# Editing a minibinder against a RelE/ParE family toxin

The target is a type II toxin-antitoxin system RelE/ParE family toxin from Sphingomonadaceae.

Target sequence: MTEIIVSRQADDDFERIWLSVALDNDDAADRLLRAINTKIERLRIFPEIGRARDDLKPEARGLVHGSYLILYEYDAAADSVTIIAVVEGMRDLDRLF

Starting binder: MRFLLIFKSGSRLILELPEVPGRQITTLNAIFAFNDAAKRRPVFDENGIEVDRHELIKVIPLD

Computed backbone of the complex, before any changes:
Amino acid sequence: MTEIIVSRQADDDFERIWLSVALDNDDAADRLLRAINTKIERLRIFPEIGRARDDLKPEARGLVHGSYLILYEYDAAADSVTIIAVVEGMRDLDRLF
Amino acid sequence: MRFLLIFKSGSRLILELPEVPGRQITTLNAIFAFNDAAKRRPVFDENGIEVDRHELIKVIPLD
Repeated sequence: MTEIIVSRQADDDFERIWLSVALDNDDAADRLLRAINTKIERLRIFPEIGRARDDLKPEARGLVHGSYLILYEYDAAADSVTIIAVVEGMRDLDRLF
Repeated sequence: MRFLLIFKSGSRLILELPEVPGRQITTLNAIFAFNDAAKRRPVFDENGIEVDRHELIKVIPLD
């Protein structure tokens, strides 16, 4: 199975999103982040299902969950996926670059 | 792997998750584990004061 590596940026994004949503509803935050995590876990079997997002970062791919973009890269030689970031809308992209 | 949880009240606690070979343990895993535990029974800080899971403001990996 493909290895999943979570970057420091992506881990910070998870925490930020969870804390932001949990201010209003802890259960909603939990459900959202578990659903995102489930989509990420699919990459262990289907590492190339994300759409190419070279427009955002060379060789990057993206998965969409609601208004969130899960940005990642797949290294076929290592058979590993690196989760680069989880962002909401274009304004969050300023944090990446 | 250990995580420091910090609450709005000033409460602090250390959460330790078991290592799993071949799997990275992330801040999200710590948040899920804490929330699951806090939903089942009261969780207390290092001073024996019950934490309010709604007041979690920071999760810091220690390892």

All structures and binding outcomes here are computed predictions, not laboratory measurements.

## p.Asn35Arg

Judged against the starting design, our first reference, p.Asn35Arg brings a large improvement in predicted binding. Asn35, in the binder's first helix, rests against the target's Trp18. Arginine keeps that contact and adds salt bridges to the target's Asp26, Asp27 and Asp30, while the binder's Arg53 loses its bridge to Asp26. A long, positive side chain appears well suited to this acidic cluster. The candidate becomes the reference.

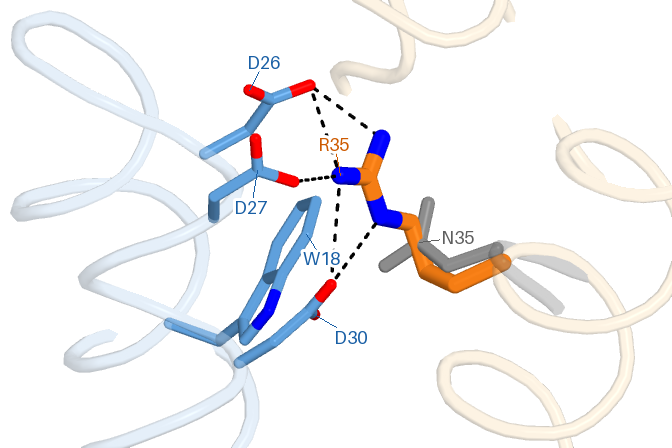
The p.Asn35Arg edit beside target Trp18, Asp26, Asp27 and Asp30, with the old side chain gray, the new one orange and target residues blue. Only one of the repeated predictions is pictured each time, with dashes for its possible hydrogen bonds; the discussion ignores those that don't recur across predictions.

## p.Phe32Gln + p.Ile57Tyr

This candidate, set against the reference, is predicted to be a much weaker binder. Phe32, on the same helix, lies against the target's Leu33 and Arg34, which glutamine only grazes. Strand position 57 hardly reaches the target's Leu19 with either residue. Lost hydrophobic packing at 32 is a plausible cause, though the edits are not separated.

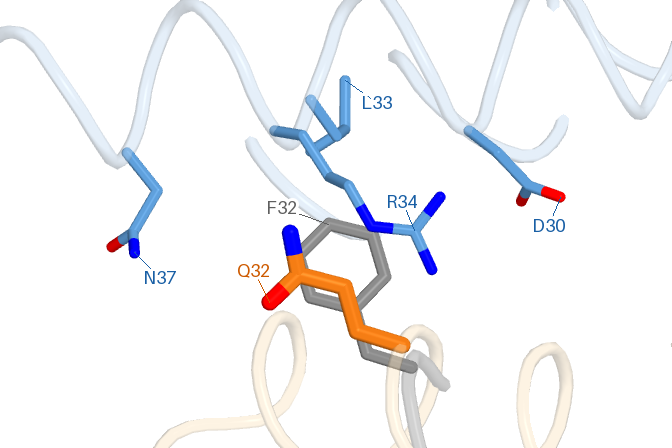
The p.Phe32Gln edit near target Asp30, Leu33, Arg34 and Asn37.

## p.Thr27Asn + p.His54Asn

Built from the reference, this pair gives a far weaker binder in the model. The binder's Thr27 hydrogen-bonds to the target's Asp11 through both backbone and side chain. Asparagine keeps the backbone bond but switches its side-chain bond to the target's Glu15. In a binder loop, replacing His54 removes a hydrogen bond to the target's Asp26. Either change could be responsible.

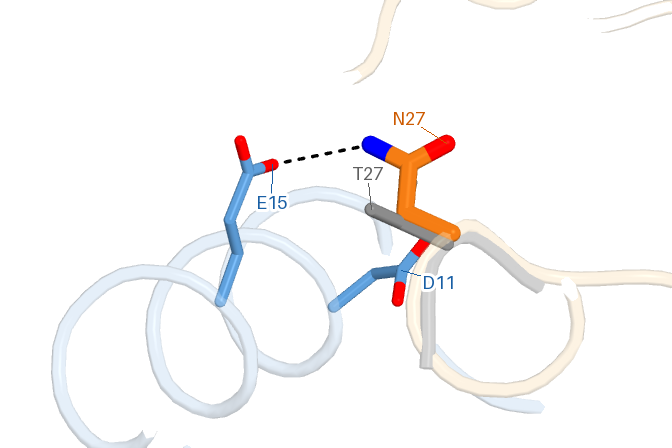
The p.Thr27Asn edit with target Asp11 and Glu15.

## p.Ile31Thr

The predicted effect of p.Ile31Thr is a large reduction in binding. Ile31, in the binder's helix, nestles against the target's Glu15 and Trp18, whereas threonine reaches only Trp18. The smaller, more polar side chain probably covers this surface less well.

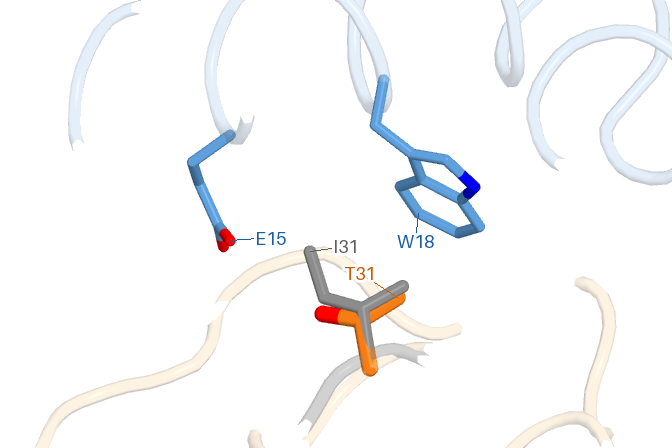
The p.Ile31Thr edit with target Glu15 and Trp18.

## p.Phe32Tyr + p.Asp36Asn

Compared with the reference, this candidate is expected to bind far more weakly. The binder's Phe32 contacts the target's Leu33 and Arg34, and its Asp36 forms a salt bridge with that arginine. The edits add a hydroxyl to the first and take the charge from the second. The model cannot place this binder reliably, so its contacts offer no explanation.

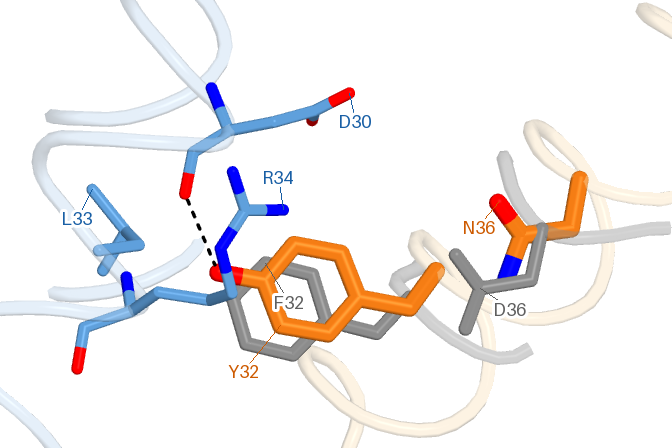
The p.Phe32Tyr + p.Asp36Asn edits with target Asp30, Leu33 and Arg34.

## p.Arg35Tyr

Derived from the reference, the p.Arg35Tyr candidate is the weaker predicted binder by a wide margin. Tyrosine still touches the target's Trp18 and Asp26 but cannot form arginine's salt bridges. The binder's Arg53 returns to Asp26, apparently without making up the loss. As with the original asparagine, touching Trp18 without a positive charge seems a poor substitute.

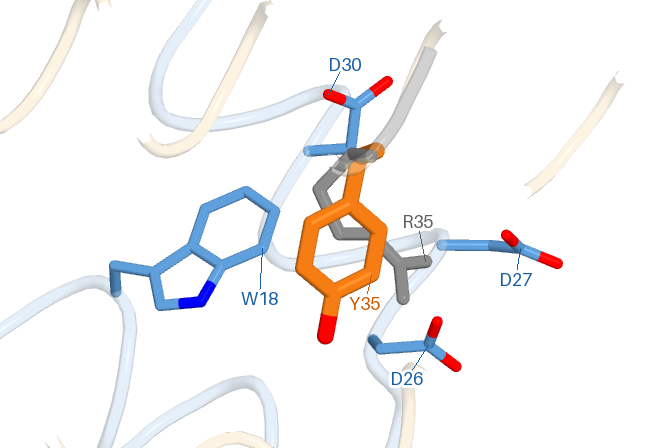
The p.Arg35Tyr edit with target Trp18, Asp26, Asp27 and Asp30.

## p.Leu56Ile

The effect of p.Leu56Ile on computed binding is neutral. Both side chains lean on the target's Trp18 from a binder loop, and their similar size and hydrophobicity may make them interchangeable here. The reference keeps leucine.

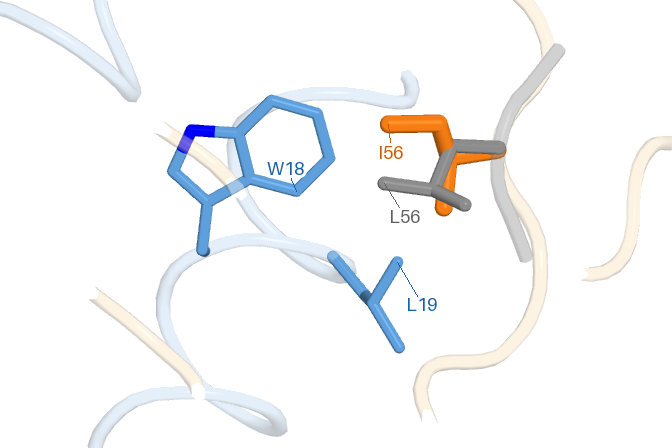
The p.Leu56Ile edit near target Trp18 and Leu19.

## p.Thr27Pro

Set against the reference, p.Thr27Pro is modelled as a much weaker binder. Proline has neither a backbone NH nor a hydroxyl, so threonine's hydrogen bonds to the target's Asp11 disappear, as does its contact with Glu15. This single edit suggests that anchoring the start of the binder's helix to Asp11 matters, although proline may also distort the backbone.

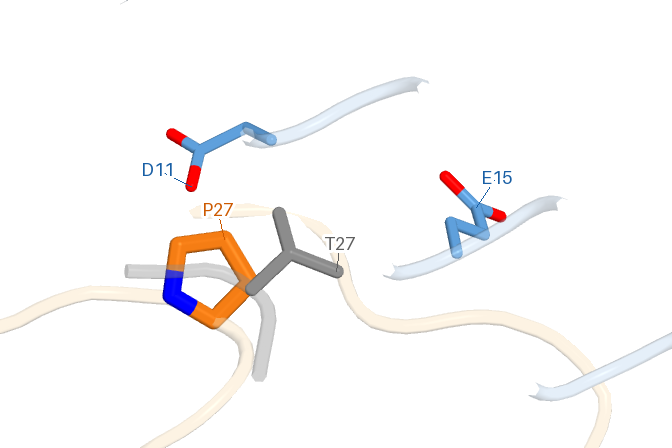
The p.Thr27Pro edit with target Asp11 and Glu15.

## p.Lys39Asn

Made from the reference, p.Lys39Asn is predicted to bind neither more strongly nor more weakly. The binder's helical Lys39 forms salt bridges with the target's Asp27 and Asp30, while asparagine makes no lasting contact. The binder's Arg53 picks up Asp27 and Arg35 already serves both aspartates, which may make the lysine dispensable. The edit is not kept.

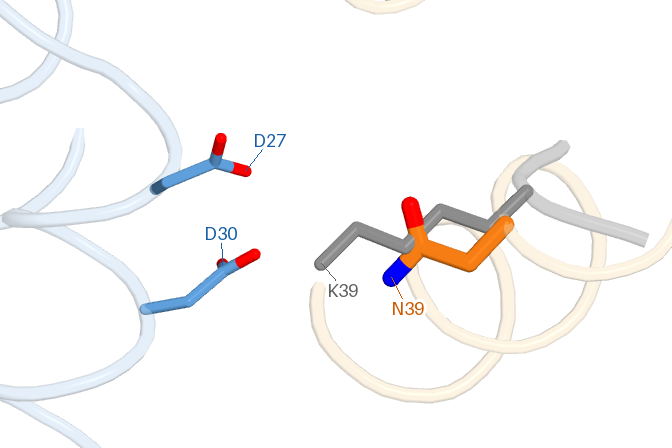
The p.Lys39Asn edit with target Asp27 and Asp30.

## p.Val59Asn

Judged against the reference, p.Val59Asn reduces predicted binding. Both residues make a backbone hydrogen bond to the target's Glu15, so the contacts do not explain the drop. Valine generally suits a strand better than asparagine does, and the cost may lie in the binder's own structure.

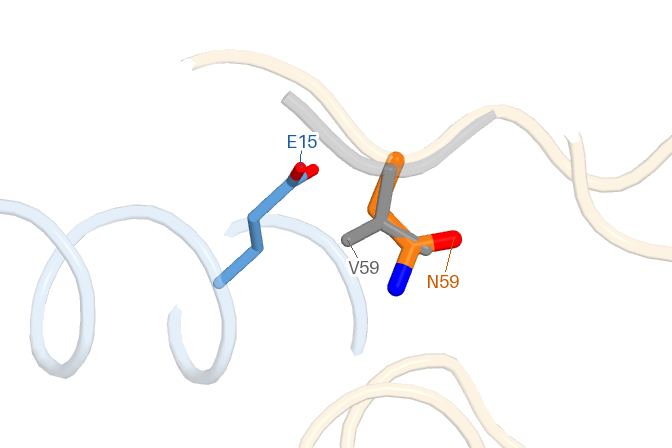
The p.Val59Asn edit beside target Glu15.

## p.Gly22Asn

The p.Gly22Asn candidate and the reference are equivalent binders in the model. Neither residue at this binder loop position stays in touch with the target, which fits the lack of change. Glycine stays.

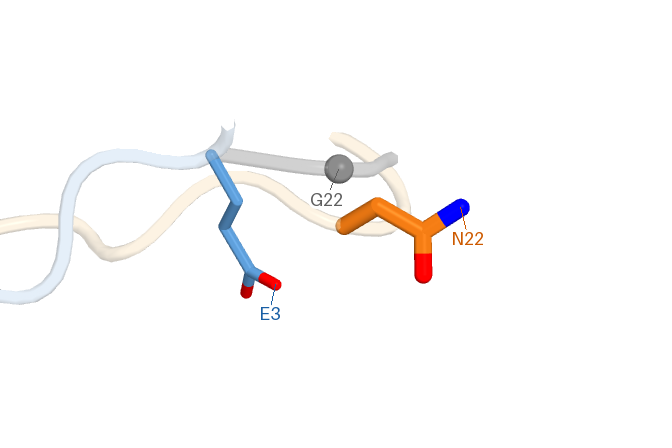
The p.Gly22Asn edit with target Glu3.

## p.Ile31Lys

Built on the reference, p.Ile31Lys is by far the weaker predicted binder. Lysine keeps isoleucine's contact with the target's Trp18 and forms a salt bridge with Glu15. Meanwhile, the binder's Lys39 loses its bridges and Thr27 slips off Glu15. The new charge pair apparently cannot replace a compact hydrophobic side chain.

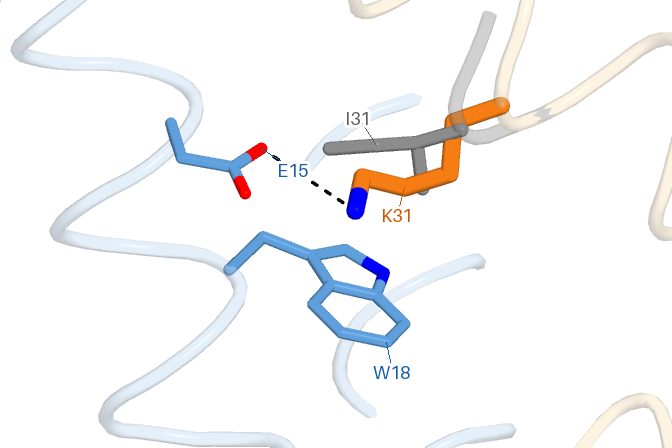
The p.Ile31Lys edit with target Glu15 and Trp18.

## p.Phe32Leu

The computed effect of p.Phe32Leu is an improvement in binding. Leucine keeps phenylalanine's contacts with the target's Leu33 and Arg34 and also meets Asp30. Nearby, the binder's Leu28 now reaches the target's Asn37, and Ile31 reaches Leu33. A smaller side chain that is still hydrophobic may let the helix settle more snugly. This candidate becomes the reference.

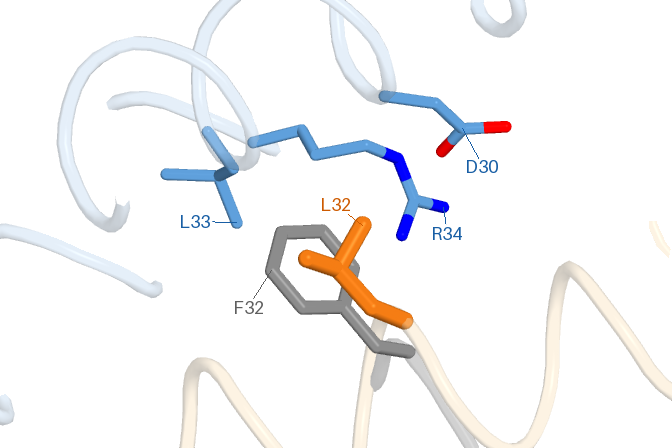
The p.Phe32Leu edit with target Asp30, Leu33 and Arg34.

## p.Arg23Tyr + p.Leu32His

Beside the new reference, this candidate is predicted to be a far weaker binder. Tyrosine at loop position 23 still touches the target's Arg44 and removes a like-charge pairing, but gives up the salt bridge to the target's Glu41. Histidine at 32 loses leucine's contact with the target's Asp30, and the binder's Ile31 no longer reaches Leu33. The loss cannot be pinned on one edit.

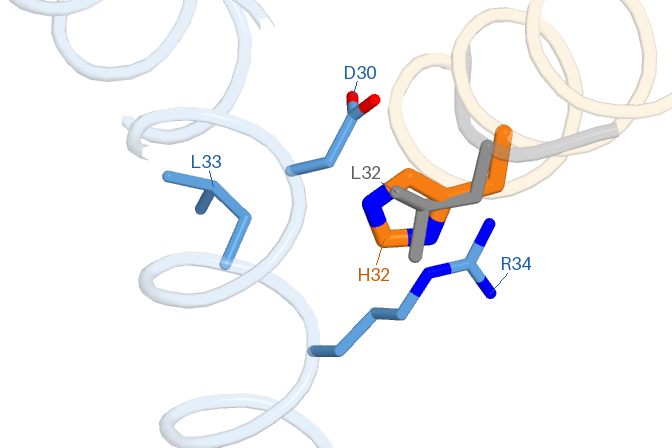
The p.Leu32His edit with target Asp30, Leu33 and Arg34.

## p.Arg41Phe + p.Leu56Ile

Derived from the reference, this candidate is the stronger predicted binder. Binder loop position 41 has no persistent target contact as arginine or phenylalanine, and Ile56 rests on the target's Trp18 as leucine does. The contacts leave the gain unexplained. The earlier neutral result for p.Leu56Ile hints at a role for Phe41, but that edit is never tried alone. Both edits pass into the new reference.

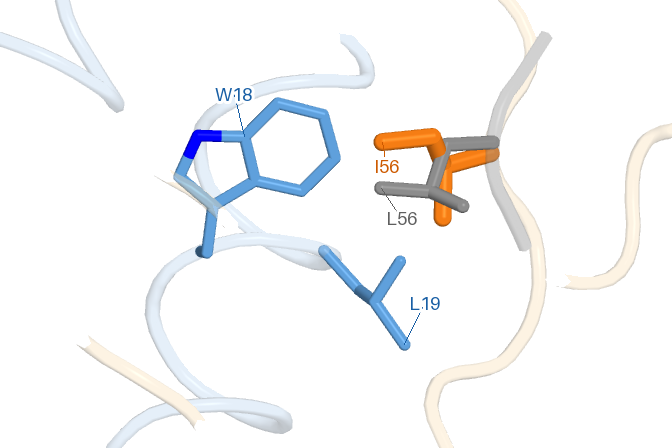
The p.Leu56Ile edit near target Trp18 and Leu19.

## p.Leu32Met + p.Arg53Met

Judged against the reference, these edits sharply reduce predicted binding. Methionine at 32 keeps the target's Asp30 and Arg34, but both it and the binder's Ile31 lose contact with Leu33. Loop position 53 only brushes the target's Asp26 before and after. Poorer packing around Leu33 is a plausible cause, though removing a positive charge near the acidic cluster could contribute.

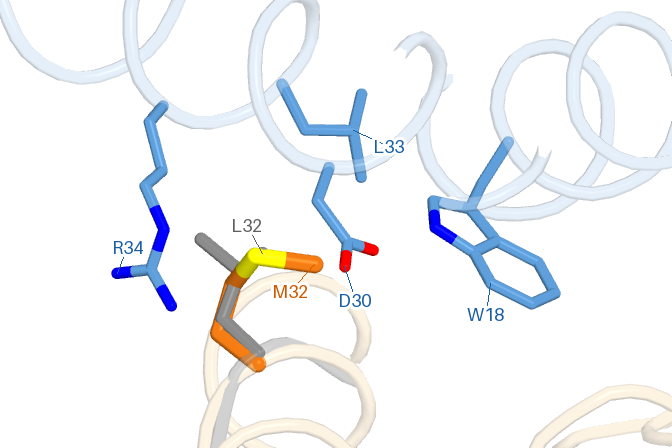
The p.Leu32Met edit with target Trp18, Asp30, Leu33 and Arg34.

## p.Thr26Tyr + p.Ile57Trp

This candidate is expected to bind much more weakly than the reference. Like threonine, tyrosine at loop position 26 touches the target's Val6, and it adds hydrogen bonds to the backbone of Ile4 and Val6. The binder's Gln24, however, loses its packing against Val6. Tryptophan at 57, like isoleucine, scarcely meets the target's Leu19. Either bulky replacement might strain the binder, but the contacts give no clear answer.

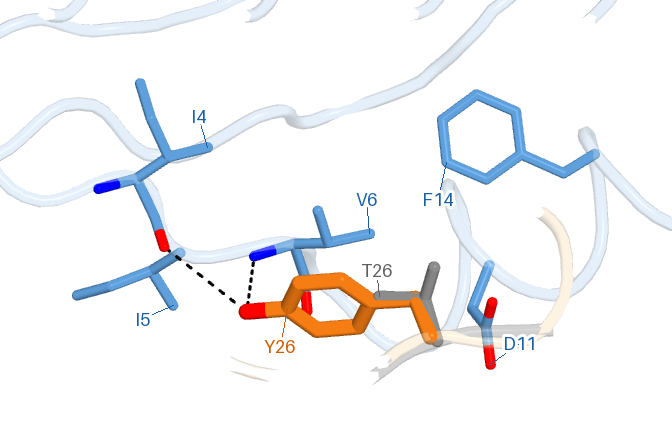
The p.Thr26Tyr edit with target Ile4, Ile5, Val6, Asp11 and Phe14.

## p.Ile31Phe

Built from the reference, p.Ile31Phe is a far weaker binder in the model. The binder's Ile31 sits against the target's Trp18 and Leu33. With phenylalanine, no trustworthy arrangement of the complex emerges, so the new contacts are unknown. The ring may be too large, which would mean this site selects for shape as well as hydrophobicity.

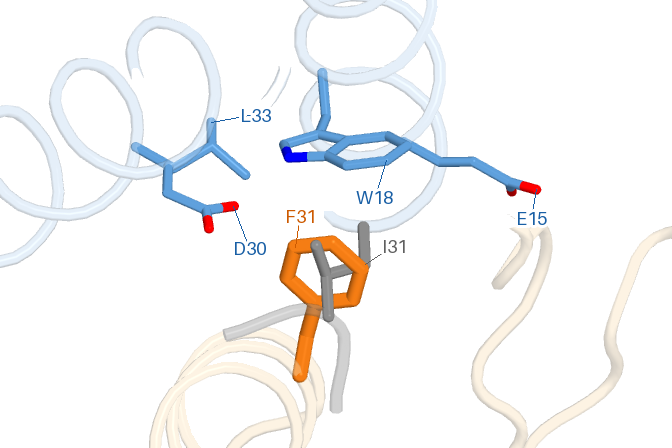
The p.Ile31Phe edit with target Glu15, Trp18, Asp30 and Leu33.

## What this target wants from a binder

The best design overall carries p.Phe32Leu + p.Asn35Arg + p.Arg41Phe + p.Leu56Ile. It is predicted to bind far better than the start, and its interface is modelled with confidence.

Final binder: MRFLLIFKSGSRLILELPEVPGRQITTLNAILAFRDAAKRFPVFDENGIEVDRHEIIKVIPLD

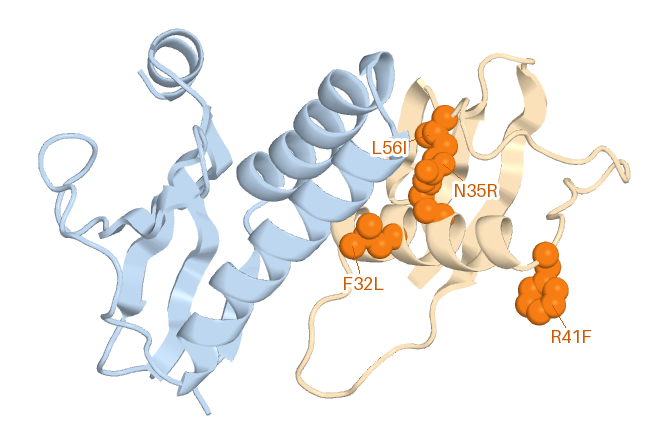
The whole final complex, with the target pale blue, the binder pale orange and side chains that differ from the start as orange spheres.

The predictions favor a binder helix with hydrophobic residues in the middle and polar anchors on either side. Binder position 35 wants a long, positive side chain: arginine lies against the target's Trp18 and pairs with Asp26, Asp27 and Asp30. At the helix's start, Thr27 supplies hydrogen bond donors for the target's Asp11.

Between them, medium-sized, branched aliphatic residues fare best. The binder's Ile31 covers the target's Trp18 and Leu33, and Leu32 meets Asp30, Leu33 and Arg34. Leu28, never varied, contacts the target's Phe14, Leu33 and Asn37. Outside the helix, binder position 56 accepts leucine or isoleucine against Trp18, and 59 prefers valine to asparagine. Positions 22 and 39 tolerate asparagine.

The predictions argue against proline at binder position 27, a neutral residue at 35, and threonine, lysine or phenylalanine at 31. Glutamine, tyrosine, histidine and methionine at 32 also fare poorly, though always alongside another edit. The same caveat applies to replacing the binder's Arg23, Asp36 and His54, which pair with the target's Glu41, Arg34 and Asp26, so keeping them is the cautious choice. Throughout, an added salt bridge or hydrogen bond is no guarantee of better predicted binding when the packing around it suffers.